# Mutating a nanobody against a NIL domain-containing protein

The target is a NIL domain-containing protein from unclassified Candidatus Omnitrophota.

Target sequence: MPKKAFHLFFPQNLIKEPLMFVAARDHNLLLNIRKASIDSEAGEATIELEGREEDIAKAEAQLRKRGVKIKSVLGDIVEG

Starting nanobody, numbered sequentially along the chain: EVQLVESGGGLVQAGGSLRLSCVASGITLGNYVTAWYRQPPGNERDWVATIHGEITLYADSVKGRFTVSRDNAKNTLYLQMNSLEPEDTATYYCWDNRHNIWGQGTLVTVSS

Predicted starting complex, target first:
């Protein structure tokens, strides 16, 4: 089953919104939070999304549309 | 059949405490992502807290007052709510990421 890792940055106006949980919910993806740090100024998270490749792409697009900055974590992905 | 059932809501005075429960059936919650949301009267559903393994995340408005936890033996997610304020009045829902399901909600009313 496809699994992709992402590094997310949440600007201050988005830190109160549950964007990664909503994106996983909306696209029926299994969300794995590898680490997260969210404070009053900004948020960061390293996550994995598991599911159909098309659905992962839709979730990524949804997050970018809301203003989340996303970097794909290549070479750091651990399967399984 | 997978089902989440919230309980523990009620009327409480400001400064008080409540513990909400979310009992899962048909699945084991384990270390998967599970969250609490709340919907204040006449407003949208807001995120409150998430637990995933040992990682816990909280909305700014509840940090230091609320604690999310899980009891695997009882297959139950908890939300301990301390120092309650009138603004915490809402219907509280639990959400399970793996199955993308919600419970029915439990009402918490905080009066001064």
């Amino acid at each position: 089953m496809p699994k992709k890792a992402f590094h997310l940055f949440f600007p201050q106006n988005l830190i109160k919104e549950p964007l990664m949980f909503v994106a996983a919910r909306d696209h029926n993806l299994l969300l794995n939070i590898r680490k997260a740090s969210i404070d009053s100024e900004a948020g960061e998270a390293t996550i994995e999304l598991e599911g159909r490749e098309e659905d992962i792409a839709k979730a990524e697009a949804q997050l970018r549309k809301r203003g989340v900055k996303i970097k794909s974590v290549l070479g750091d992905i651990v399967e399984g | 059949e997978v089902q989440l059932v919230e309980s523990g809501g009620g009327l409480v005075q400001a400064g008080g405490s409540l513990r909400l429960s979310c009992v899962a059936s048909g699945i084991t919650l384990g270390n998967y992502v599970t969250a609490w949301y709340r919907q204040p009267p006449g407003n949208e559903r807001d995120w409150v807290a998430t637990i995933h393994g040992e990682i816990t995340l909280y909305a700014d408005s509840v940090k230091g007052r609320f604690t999310v936890s899980r009891d695997n033996a009882k297959n139950t997610l908890y939300l301990q709510m301390n120092s309650l304020e009138p603004e915490d009045t809402a219907t509280y829902y639990c959400w399970d990421n793996r199955h993308n399901i919600w419970g029915q909600g439990t009402l918490v009313t905080v009066s001064s």

Every structure and effect here is predicted, and nothing rests on binding measurements.

## 1. Positions 95 and 100

The nanobody's CDR3 takes the mutations Trp95 to Ile and Asn100 to Thr. The tryptophan lies against target Phe21 and Arg25, while the asparagine hydrogen-bonds to target Asn28 and the Arg25 backbone. This variant ranks far worse than the starting sequence, which remains the working design. No reliable complex emerges, perhaps because the smaller side chains cannot reach those partners.

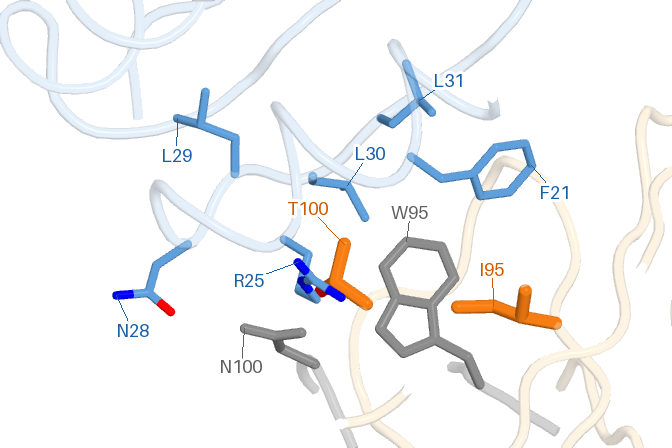
Trp95 to Ile and Asn100 to Thr, with old side chains gray, new ones orange, and target residues, including Phe21, Arg25 and Asn28, blue. Only one of the repeated predictions is pictured each time, with dashes for its possible hydrogen bonds; a bond that most other predictions lack is treated as absent in the text.

## 2. Positions 57 and 97

Leu57 to Met alters a contact with target Ala36, and Asn97 to Ser replaces a residue hydrogen-bonded to the target backbone at Leu29 and Leu31. Predicted affinity is much lower. The binder's placement becomes uncertain; serine may be too short to bridge those backbone groups.

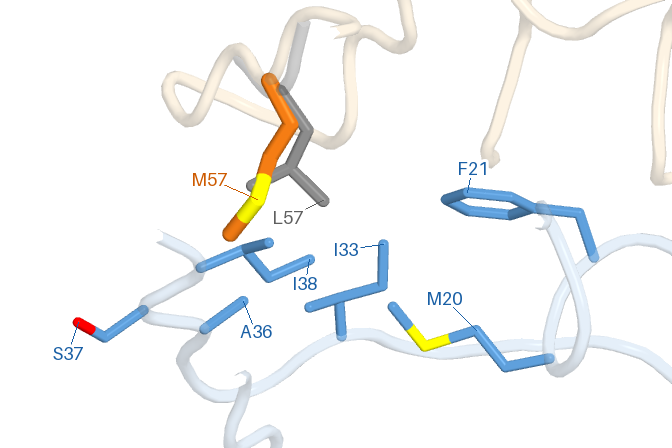
Leu57 to Met, overlaid on the earlier pose near target Phe21 and Ala36.

## 3. Positions 50 and 100

Thr50 to Asn changes a residue touching target Phe21, and Asn100 to Leu removes the amide beside target Arg25 and Asn28. The pair is expected to hurt greatly. The model finds no convincing fit, plausibly because an amide suits the aromatic ring poorly and leucine's side chain cannot hydrogen-bond.

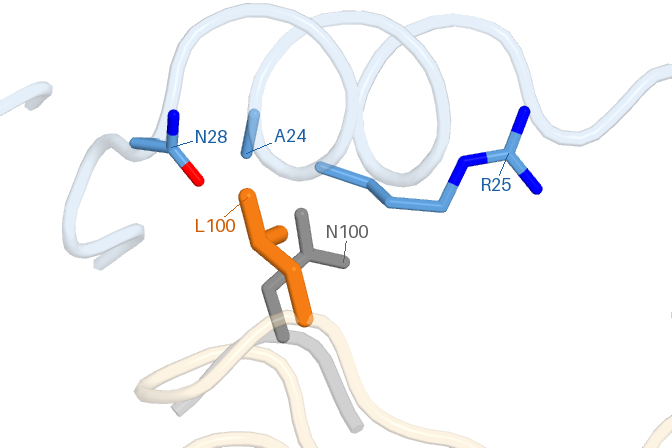
Asn100 to Leu, superimposed on the earlier pose beside target Arg25 and Asn28.

## 4. Positions 55, 97 and 100

Ile55 to Arg, at a contact with target Ile33, joins Asn97 to Gln and Asn100 to Arg at the hydrogen-bonding sites. By the model, this variant is far less likely to bind. Its orientation is unresolved, which suggests that polarity alone is not enough and side-chain length may matter.

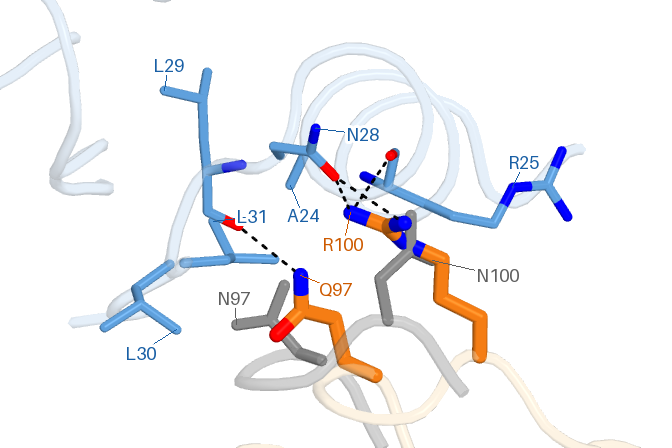
Asn97 to Gln and Asn100 to Arg near target Arg25, Asn28, Leu29 and Leu31.

## 5. Positions 29, 53 and 57

The mutations are Leu29 to Phe, Gly53 to Arg and Leu57 to Ile. Of these binder residues, only Leu57 has a steady partner, target Ala36. The variant ranks far better and becomes the working design.

Arg53 grazes target Asn32, and Ile57 rests against target Phe21. Elsewhere, binder Tyr37 gains a hydrogen bond to target Arg25, while binder Val33 loses touch with Phe21. Replacing a flexible glycine may steady CDR2, but this comparison cannot apportion the credit.

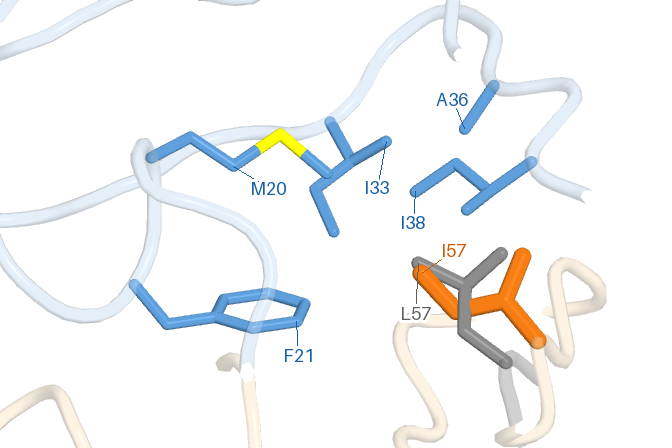
Leu57 to Ile among target Phe21, Ala36 and Ile38.

## 6. Positions 32, 57 and 100

Tyr32 to Trp, Ile57 to Val and Asn100 to Val alter contacts with target Leu30, Phe21, and the Arg25 and Asn28 pair, respectively. Together they are predicted to diminish binding sharply. No dependable interface remains, possibly through crowding by tryptophan or loss of the asparagine's hydrogen bonds.

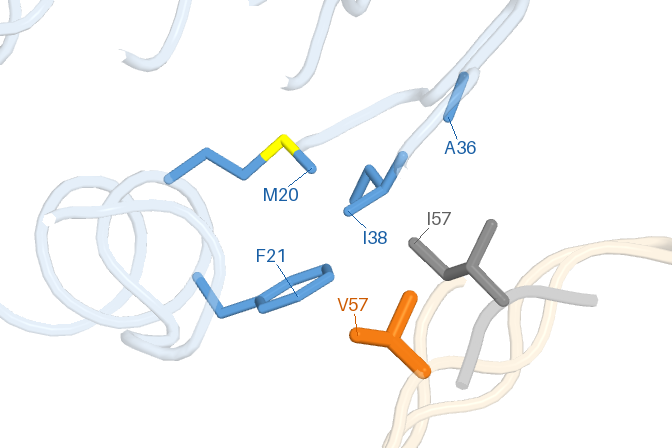
Ile57 to Val near target Met20 and Phe21.

## 7. Positions 53 and 57

Arg53 to Gly and Ile57 to Leu revert the residues that brush target Asn32 and press on target Phe21, leaving binder Phe29 as the only change from the start. Predicted affinity is far lower than the working design's.

Leu57 touches target Phe21 and Ile38, and binder Ile55 gains target Lys35. However, binder His52 loses its hydrogen bond to target Asn32, and Asn100 stops packing against target Arg25. The arginine may help hold neighboring His52 in place.

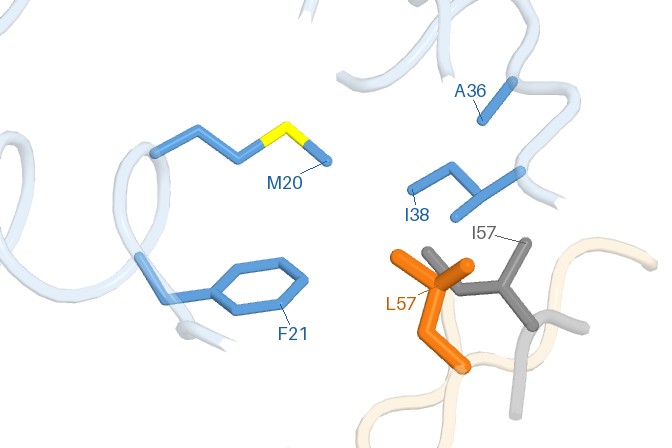
Ile57 to Leu beside target Phe21 and Ile38.

## 8. Positions 32 and 100

Tyr32 to Pro removes the aromatic ring on target Leu30, and Asn100 to Asp puts a charge on the partner of target Arg25 and Asn28. The variant ranks much worse, with no well-defined complex. Proline may distort CDR1, and aspartate, though shaped like asparagine, lacks its side-chain hydrogen-bond donor.

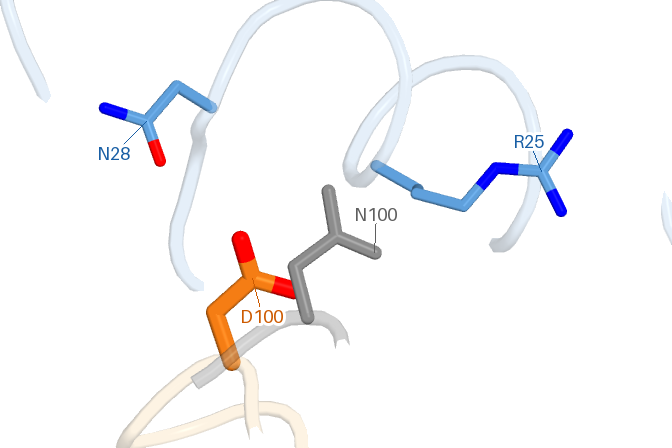
Asn100 to Asp with target Arg25 and Asn28.

## 9. Positions 32 and 53

Tyr32 to Gly and Arg53 to Gly delete side chains that meet target Leu30 and, faintly, Asn32. This is expected to hurt severely. The model cannot place the binder reliably, perhaps because glycines give up packing and loosen both loops.

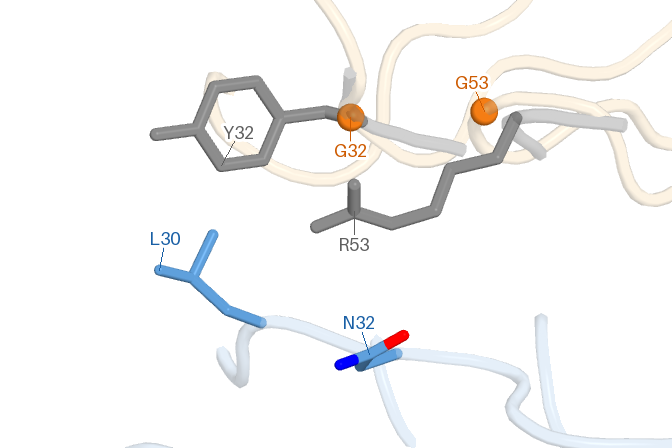
Tyr32 to Gly and Arg53 to Gly near target Leu30 and Asn32.

## 10. Positions 32, 97 and 98

Tyr32 to Phe, Asn97 to Lys and Arg98 to Trp all change residues touching target Leu30, with Asn97 also bonding to the flanking backbone. Binding becomes far less likely, by the model. The new contacts are uncertain, but lysine probably cannot reproduce the compact amide's bonding geometry.

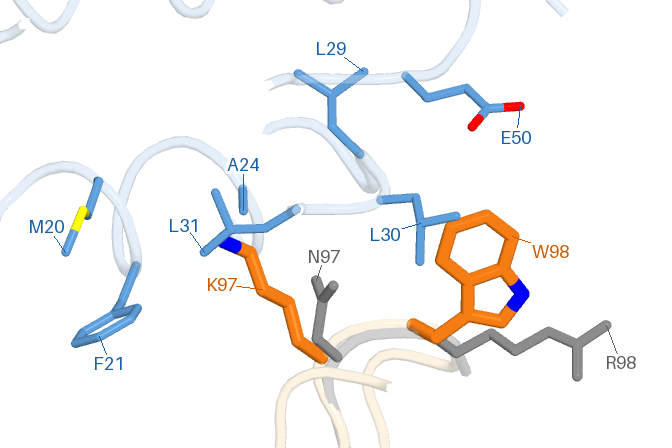
Asn97 to Lys and Arg98 to Trp, overlaid on the earlier pose around target Leu29, Leu30 and Leu31.

## 11. Positions 32, 53 and 57

Tyr32 to Gly, Arg53 to Gly and Ile57 to Leu affect contacts with target Leu30, Asn32 and Phe21, respectively. Predicted affinity is much lower. As in variant 9, no clear binding mode appears, so leucine does not seem to offset the glycines.

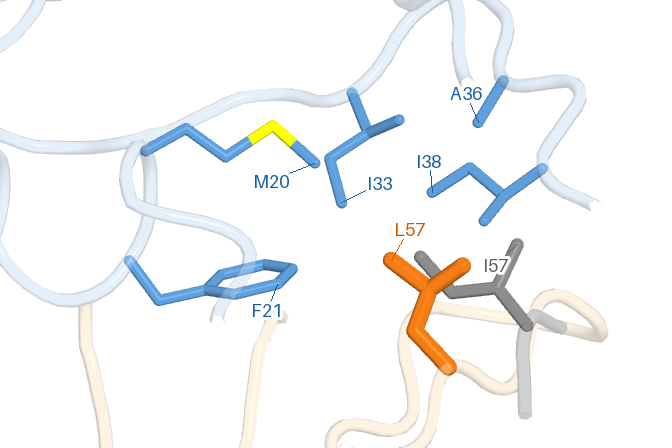
Ile57 to Leu near target Phe21, Ile33 and Ala36.

## 12. Positions 50, 55 and 97

Thr50 to Lys changes a neighbor of target Phe21, Ile55 to Thr a neighbor of target Ile33 and Arg34, and Asn97 to Ile the backbone-bonding residue. The combination ranks far worse and yields no trustworthy arrangement. Burying a charge or losing hydrogen bonds could be responsible.

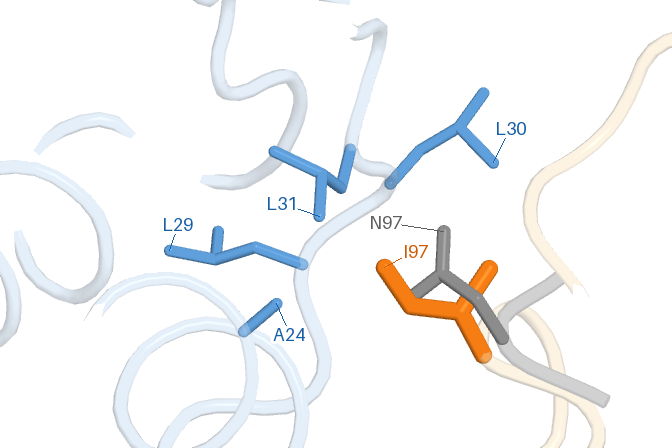
Asn97 to Ile, superimposed on the earlier pose by target Leu29, Leu30 and Leu31.

## 13. Positions 33 and 52

Val33 to Ala trims a residue touching target Leu31 and Ile33. His52 to Gln replaces one that nestles against target Asn32 and Ile33, hydrogen-bonding to the former and to the latter's backbone. The mutations are predicted to diminish binding greatly. The complex is poorly defined, perhaps because neither replacement fills the space as snugly.

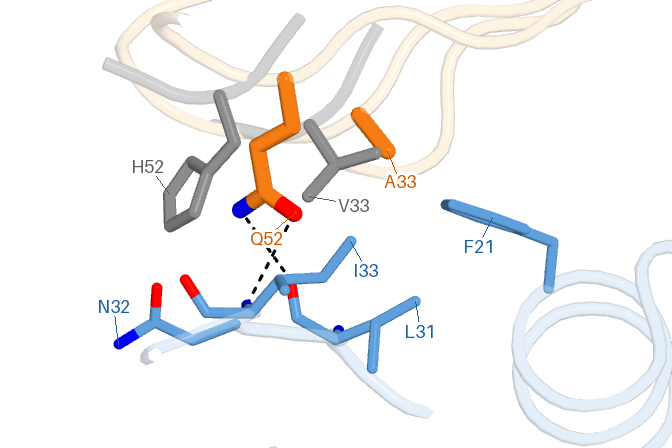
Val33 to Ala and His52 to Gln with target Leu31, Asn32 and Ile33.

## 14. Positions 29 and 57

Phe29 to Leu reverts a binder residue with no steady target contact, and Ile57 to Leu reverts one resting on target Phe21. The variant ranks better and becomes the working design, retaining Arg53.

Leu57 returns to target Ala36, binder Ile55 loses target Arg34, and Arg53 now hydrogen-bonds to target Asn32. CDR2 may sit more comfortably, though the contacts do not clearly explain the gain.

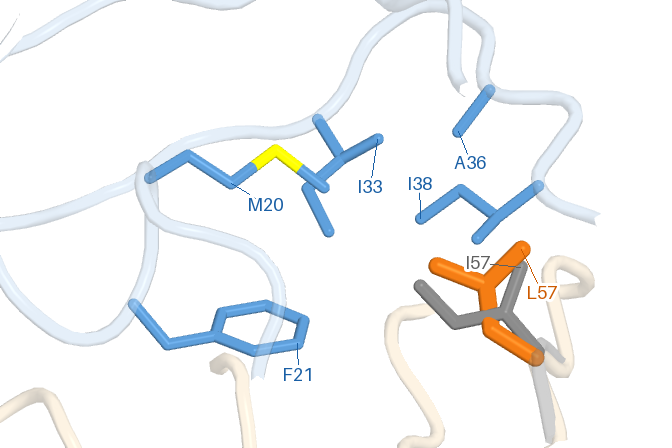
Ile57 to Leu among target Phe21, Ala36 and Ile38.

## 15. Positions 95 and 98

Trp95 to Glu and Arg98 to Ile replace residues lying against target Arg25 and Leu30, respectively. They are expected to hurt substantially. No credible complex forms, hinting that an opposite charge near Arg25 may be no substitute for a broad ring.

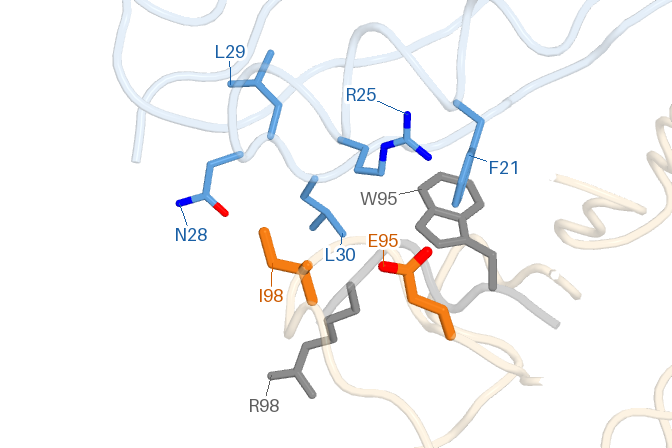
Trp95 to Glu and Arg98 to Ile near target Arg25 and Leu30.

## 16. Positions 53, 55 and 95

Arg53 to Ser, Ile55 to Tyr and Trp95 to Glu change the partners of target Asn32, Ile33 and Arg25, respectively. By the model, the variant is much less likely to bind. Its position is unsettled; serine may fall short of Asn32, tyrosine may crowd Ile33, and the tryptophan ring is again missing.

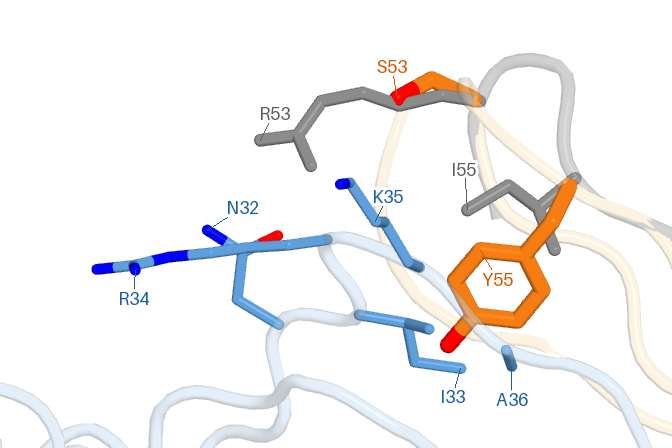
Arg53 to Ser and Ile55 to Tyr, overlaid on the earlier pose along target Asn32, Ile33 and Arg34.

## 17. Positions 53 and 97

Arg53 to Lys and Asn97 to Arg exchange residues hydrogen-bonded to target Asn32 and to the target backbone at Leu29 and Leu31. Predicted affinity is far lower, and the interface cannot be modelled with confidence. Since every variant lacking Asn97 fares poorly, the lysine need not be the cause.

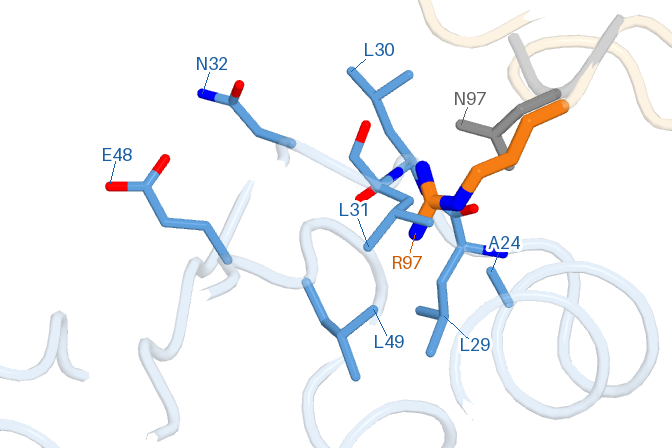
Asn97 to Arg, superimposed on the earlier pose near target Leu29, Leu30 and Leu31.

## What the predictions favor

The best design overall is variant 14: EVQLVESGGGLVQAGGSLRLSCVASGITLGNYVTAWYRQPPGNERDWVATIHREITLYADSVKGRFTVSRDNAKNTLYLQMNSLEPEDTATYYCWDNRHNIWGQGTLVTVSS

It differs from the start only by Gly53 to Arg, so this mutation alone is predicted to boost binding greatly.

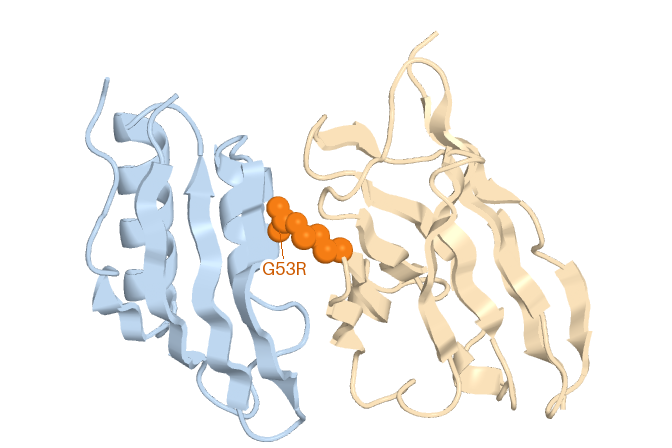
The final complex, with the target pale blue, the binder pale orange and the Gly53 to Arg side chain as orange spheres.

The predictions favor well-fitted hydrogen bonds along the target stretch from Asn28 to Ile33. The binder supplies Arg53 and His52 at target Asn32, Asn97 at the backbone of target Leu29 and Leu31, and Asn100 at target Asn28 and the Arg25 backbone.

Around these bonds, the model favors aromatic and aliphatic packing: binder Trp95 and Trp102 on target Arg25, Trp47 and Thr50 on target Phe21, Tyr32 and Arg98 on target Leu30, Val33 and Ile55 on target Ile33, and Leu57 on target Ala36. Polar framework residues Tyr37, Asp46, Asp60 and Lys63 add links to target Glu17, Lys16, Ser40 and the Ile38 backbone, respectively.

The predictions argue against glycine at binder position 53 and against replacing Asn97, Asn100, Tyr32 or Trp95. Those four residues change only alongside others, however, so their individual importance remains an inference.